User: The target is an Hpt domain-containing protein, possibly just one domain of it, and the binder is a nanobody, numbered sequentially.

Target: MQDISPTVDFPYLEGFAAGDFVVIDAVLGLFCEQAQIWMALLETDGDQWIDAVHTIKGAARGIGAFPLGEACERAEAVGPAGIGAVRRALDAALLEVEAYRQGLAVRQA

Starting nanobody: QVQLQESGGGLVQPGGSLRLSCAASGTVFKFSDMGWYRQAPGKERELVASIDVYGSTKYAESVEGRFTISRDNVKNTLYLQMNSLKPEDTAMYYCRDDFTSSWGQGTQVTVSS

Modelled complex:
């Protein structure tokens, strides 16, 4: 079955933010900043990935990155075996967020 | 970044009620899953209740049916209504923003005769 869920549902985010693109860019910028920290925590030994996954899940659902949120839920259920899927989904979401933000900057220039 | 300030704690008799508030400063509040945690003396911090960006809630078994978490995305405020309080609810209560892993300073709840 093909995945029909978008990596980031920007129409959802735009609706949730009531079309406020300043707010949208602010929250997406925060996501990009936090992702650097999250990636590092996902690669550490011990239990630091657990809180990171929980945090990523919350952020993903907030911006409409629903496949990333689902990967986080799975990792919470199955443990360390799910971390790889979280990393891949986070990378995919970051690429889409960065491209979207560049589109916003061009339009507002 | 997000800054969190809890209020509404205090001393209350068993069976009483309190309403905790957590004021968030920042533009991302409505995009964050939020939670209330508590830490009693000599115990580890534990999740009491959580609410996601859609308003869906979860509760610790020990408080289900007695506590209600809610959020006001216009005022950027998280609430915890605590009814039928028991001595074992005595703890420092903290709010947490799951987007940034930010914590408040906490508000003390004491339930005693």
């Amino acid at each position: 079955m093909q995945d029909i869920s978008p990596t980031v549902d920007f129409p959802y985010l735009e609706g949730f933010a009531a079309g406020d693109f300043v707010v949208i860019d602010a929250v997406l910028g925060l996501f990009c900043e936090q992702a650097q920290i999250w990636m590092a925590l996902l690669e550490t030994d011990g239990d630091q990935w657990i809180d990171a996954v929980h945090t990523i899940k919350g952020a993903a659902r907030g911006i409409g990155a629903f496949p990333l949120g689902e990967a986080c839920e799975r990792a919470e259920a199955v443990g360390p075996a799910g971390i790889g899927a979280v990393r891949r989904a986070l990378d995919a979401a970051l690429l889409e967020v960065e491209a979207y933000r560049q589109g916003l900057a061009v339009r507002q220039a | 970044q997000v800054q969190l300030q809890e209020s509404g704690g205090g001393l209350v008799q068993p069976g009483g009620s309190l309403r905790l508030s957590c004021a968030a400063s920042g533009t991302v509040f409505k995009f964050s899953d939020m939670g209330w945690y508590r830490q009693a003396p000599g115990k580890e911090r534990e999740l009491v209740a959580s609410i996601d960006v859609y308003g869906s809630t979860k509760y610790a078994e020990s408080v289900e049916g007695r506590f209600t978490i809610s959020r006001d995305n216009v005022k950027n405020t998280l609430y915890l209504q605590m009814n039928s309080l028991k001595p074992e609810d005595t703890a420092m209560y903290y709010c947490r923003d799951d987007f940034t892993s930010s914590w408040g300073q906490g508000t003390q709840v004491t339930v005693s005769s």

Where is the site?

Expert: It lies on the target's helices, where a hydrophobic patch including L13, F16, V27 and L30 adjoins the polar H54, T55 and R61. All structures and binding changes here come from a computational model, not from measurement.

User: The first candidate mutates the nanobody with V28L+Y54W. V28 in CDR1 touches target V27 and L30, and Y54 in CDR2 lies against Y12 and R61. What happens?

Expert: Predicted binding is improved, making this the best design so far. L28 meets target A26 and V27, while W54 hydrogen-bonds to Y12 and rests on R61 and F66. Larger side chains may cover more surface, though neither mutation can be credited alone.

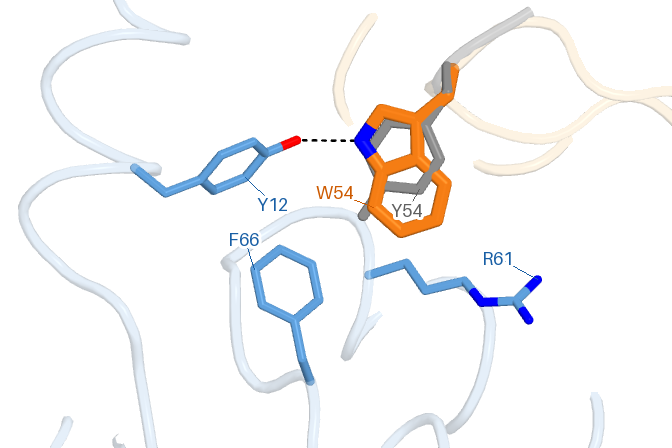
Y54W beside target Y12, R61 and F66, with the old side chain gray, the new one orange and target residues blue. Throughout, dashed lines are the polar contacts of just the one model drawn; the description keeps to bonds found in a majority of the models.

User: On that design, what about L28N+D33W+D98N? L28 touches target A26 and V27, D33 contacts G58 and forms a salt bridge with R61, and D98 in CDR3 hydrogen-bonds to H54.

Expert: Predicted binding is greatly reduced, with no reliable placement on the target. Lost hydrophobic contact or crowding by tryptophan could be responsible.

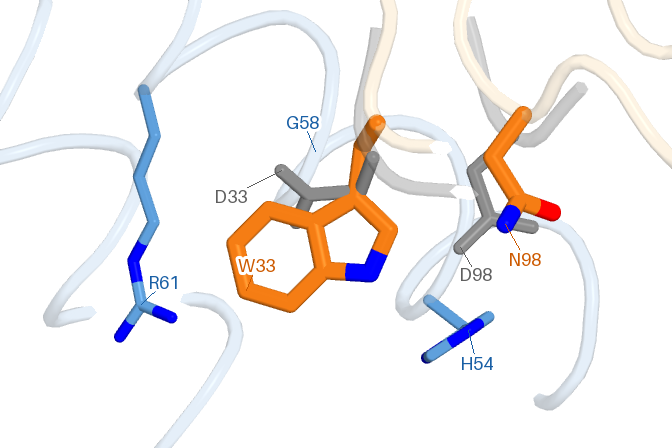
D33W and D98N with target H54, G58 and R61.

User: And K30G+F31S+D98S? Binder K30 hydrogen-bonds to the backbone of target F16, binder F31 nestles among L13, F16, A17, V23 and V27, and D98 bonds to H54.

Expert: The model cannot settle on a complex, and predicted binding is sharply reduced. All three side chains shrink, probably leaving the hydrophobic patch poorly covered.

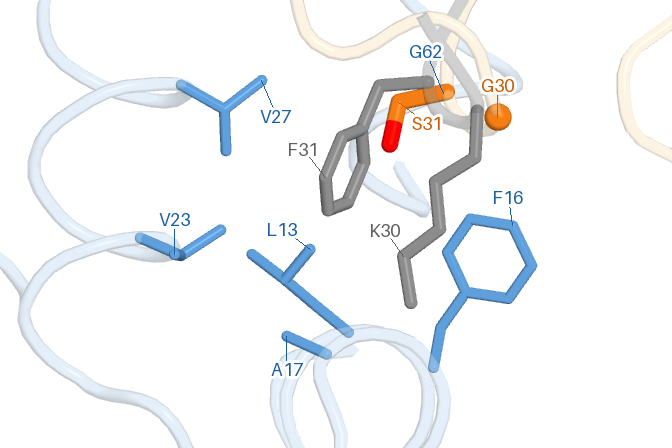
F31S and K30G laid onto the earlier pose, near target L13, F16 and V27.

User: Next is L28E+D52V+S101A. L28 sits on target A26 and V27, D52 grazes R61, and S101 hydrogen-bonds to T55.

Expert: Predicted binding is much reduced, and the pose is uncertain. Glutamate brings charge to a nonpolar surface and alanine cannot make serine's hydrogen bond, so several causes are plausible.

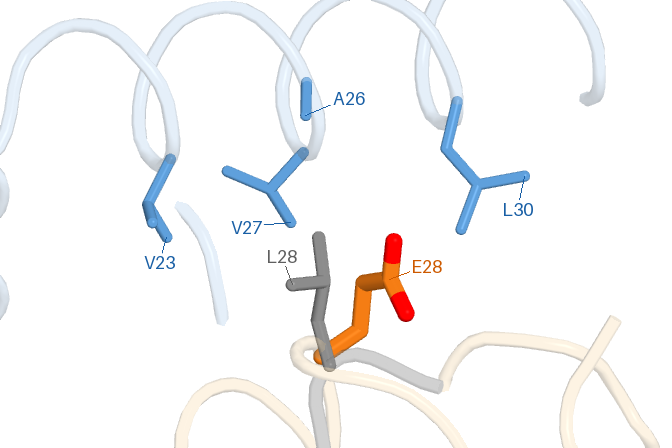
L28E with target V23, A26, V27 and L30.

User: How does F31W+D52I fare? Binder F31 fills the patch around target L13, F16 and V27, while D52 only brushes R61.

Expert: There is a large reduction in predicted binding and no dependable pose. Tryptophan may be too bulky here, but losing the aspartate could also matter.

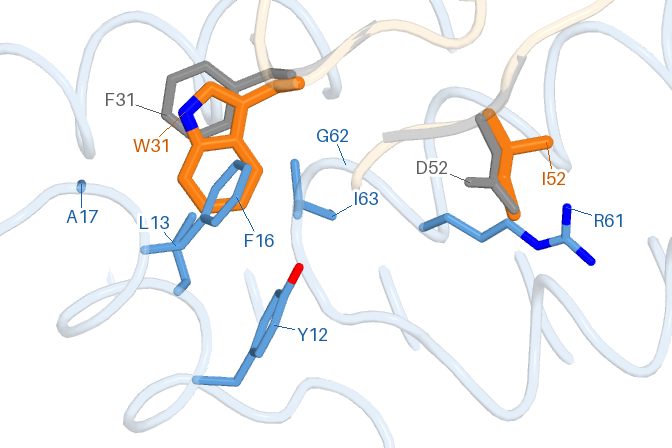
F31W and D52I laid onto the earlier pose, near target L13, F16 and R61.

User: What about L28F alone, replacing the leucine against target A26 and V27?

Expert: Predicted binding is essentially unchanged, so leucine stays. Phenylalanine keeps those contacts and adds L30, suggesting room for either hydrophobic side chain.

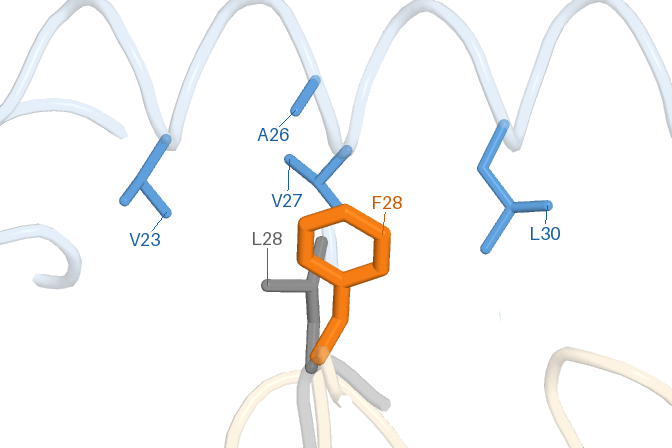
L28F with target V23, A26, V27 and L30.

User: Consider F29Y+K30M+W54G. F29 has no steady target contact, K30 bonds to the backbone of target F16, and W54 engages Y12, R61 and F66.

Expert: Predicted binding is heavily reduced, with no trustworthy arrangement of the pair. Removing both lysine's amine and tryptophan's ring probably costs contacts, though the shares are unknown.

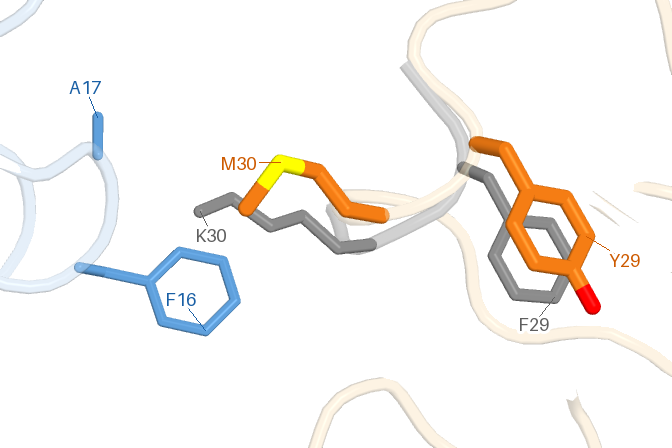
K30M and F29Y with target F16 and A17.

User: And D33Y+S101Q? D33 touches target G58 and pairs with R61, and S101 bonds to T55.

Expert: Here predicted binding is reduced. Y33 leans on target H54 and G58 without the salt bridge, and Q101 just skims Q34 and W38. Binder R96 also loses a hydrogen bond to T55, and F99 its contact with I63, so the larger residues may nudge CDR3 aside.

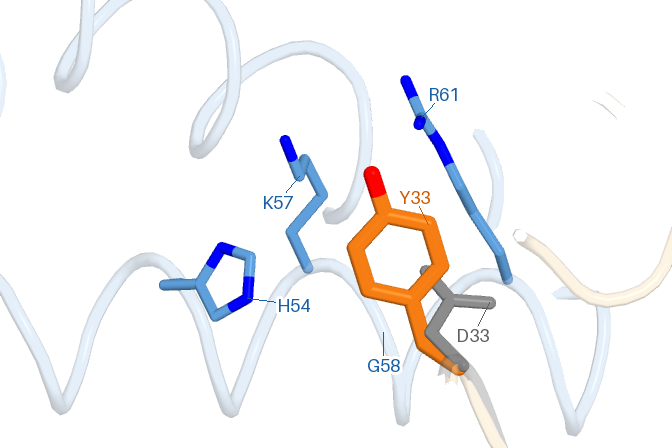
D33Y with target H54, K57, G58 and R61.

User: What does D33G do to that aspartate beside target G58 and R61?

Expert: It leaves predicted binding about the same and is not kept. Glycine makes no lasting contact, so the salt bridge apparently contributes little overall.

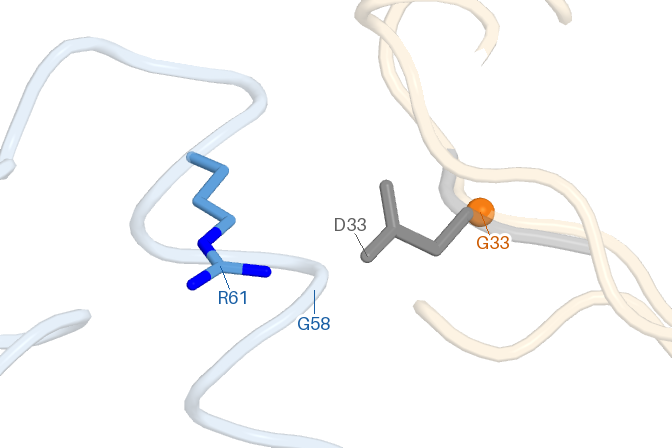
D33G with target G58 and R61.

User: Then F99I. This CDR3 phenylalanine contacts the target's V27, L30, F31, A59 and I63.

Expert: Predicted binding is greatly reduced, and no convincing pose emerges. Isoleucine is hydrophobic too, but likely too small and differently shaped to replace the flat ring.

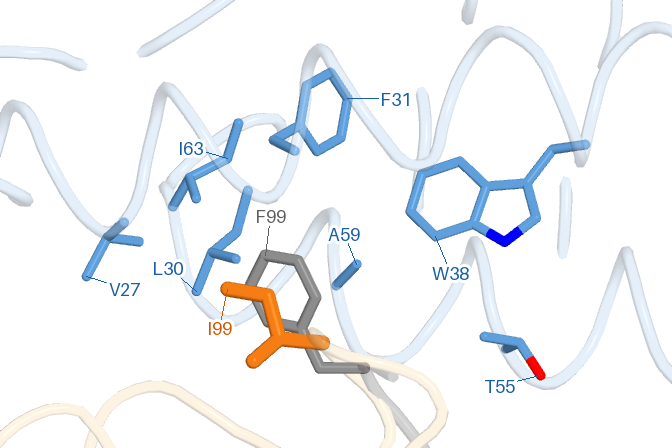
F99I with target V27, L30, F31, A59 and I63.

User: What about T27D+D33E+T100V? Binder T27 makes no steady contact, D33 meets target G58 and R61, and T100 touches L30.

Expert: This candidate improves predicted binding and becomes the best design so far. D27 stays clear of the target, E33 lightly touches H54 and G58, and V100 contacts L30 and Q34. Valine may suit the neighbouring leucine better than threonine does, but its effect is not isolated.

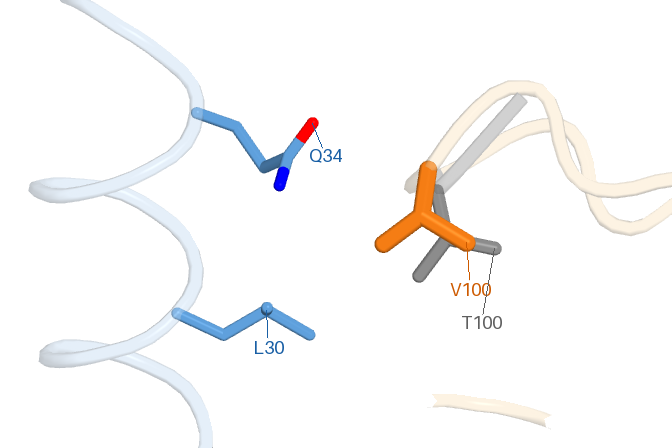
T100V with target L30 and Q34.

User: From there, how does W54D fare? The tryptophan bonds to target Y12 and covers R61 and F66.

Expert: Predicted binding is reduced. Aspartate holds no steady contact, even with arginine nearby, so this spot seems to favor a broad ring over an opposite charge.

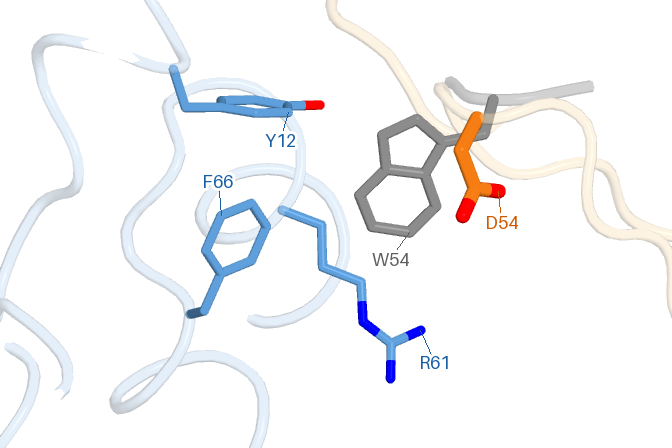
W54D with target Y12, R61 and F66.

User: And R96M? This CDR3 arginine forms a salt bridge with target D51.

Expert: Predicted binding is improved, giving a new best design so far. Methionine has no stable target contact, so its contacts do not explain the gain. It may let neighbouring residues settle differently.

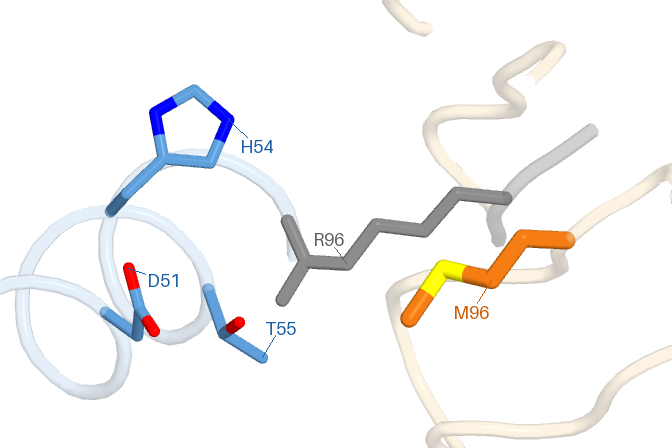
R96M with target D51, H54 and T55.

User: With M96 in place, what about S32A? The serine has no regular contact with the target.

Expert: No real change in predicted binding follows, and serine stays. Alanine makes no steady contact either, which likely explains the indifference.

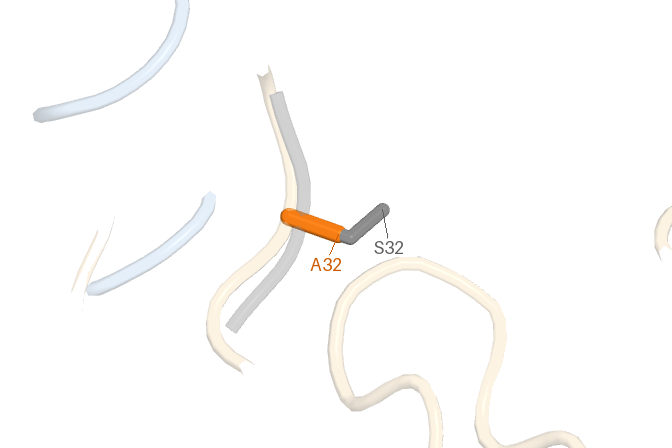
S32A, with no target residue close enough to draw.

User: Next is F31R+E33M. Binder F31 sits against target L13, F16, V23 and V27, and E33 now hydrogen-bonds to H54.

Expert: Predicted binding is steeply reduced, leaving the placement unresolved. Arginine would push charge into the hydrophobic patch and methionine gives up the hydrogen bond, so both may contribute.

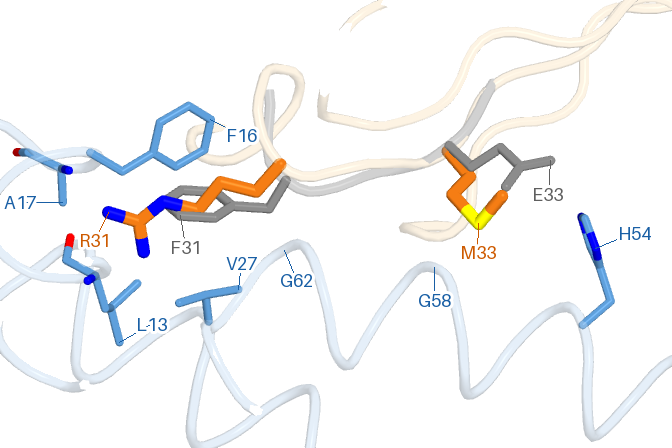
F31R and E33M laid onto the earlier pose, near target L13, F16, V27 and H54.

User: What about F99L? The ring now touches the target's V27, L30, F31, Q34, W38 and A59.

Expert: As with isoleucine, predicted binding is greatly reduced and the model finds no reliable pose. This pocket appears to need phenylalanine's size and shape, beyond hydrophobicity alone.

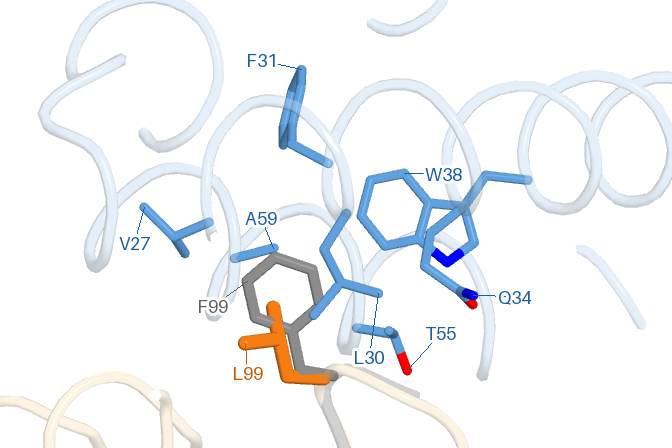
F99L laid onto the earlier pose, near target V27, L30, F31 and W38.

User: And V100G, where valine rests on target L30 and Q34?

Expert: The reduction in predicted binding is large, and the complex is poorly defined. Glycine removes the contacting side chain and may also loosen the loop carrying F99.

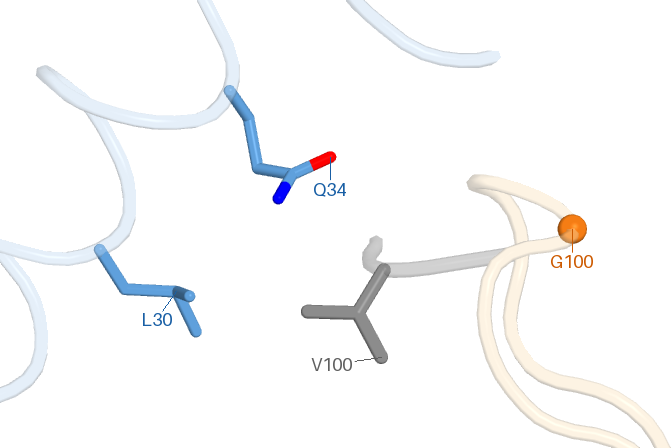
V100G laid onto the earlier pose, near target L30 and Q34.

User: Which design is best overall?

Expert: The one carrying T27D+V28L+D33E+Y54W+R96M+T100V. Its predicted binding is greatly improved over the start, though the modelled interface is only moderately confident.

Final nanobody: QVQLQESGGGLVQPGGSLRLSCAASGDLFKFSEMGWYRQAPGKERELVASIDVWGSTKYAESVEGRFTISRDNVKNTLYLQMNSLKPEDTAMYYCMDDFVSSWGQGTQVTVSS

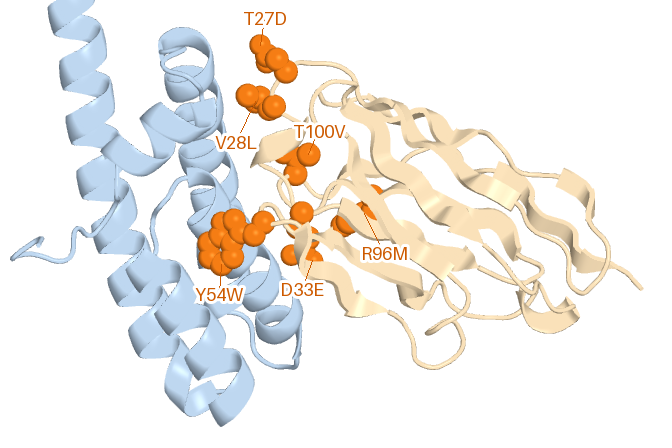
The final complex, with the target pale blue, the binder pale orange and side chains that differ from the start as orange spheres.

User: What does this target want from a binder?

Expert: The predictions favor hydrophobic coverage, with phenylalanine at binder position 99 against target V27, L30 and F31, and tryptophan at 54 against Y12, R61 and F66. They also support phenylalanine at 31 against L13 and F16, although it only changes alongside other mutations. Leucine or phenylalanine suits 28, and valine suits 100.

Around these, binder K30, E33 and D98 hydrogen-bond to target F16, H54 and T55 respectively in the final model, though none is shown to be essential. Salt bridges seem less valuable: the one from 33 is dispensable, and methionine is favored over arginine at 96. The predictions argue against smaller aliphatic residues at 99, aspartate at 54, glycine at 100 and, less certainly, polar or charged residues at 28 and 31.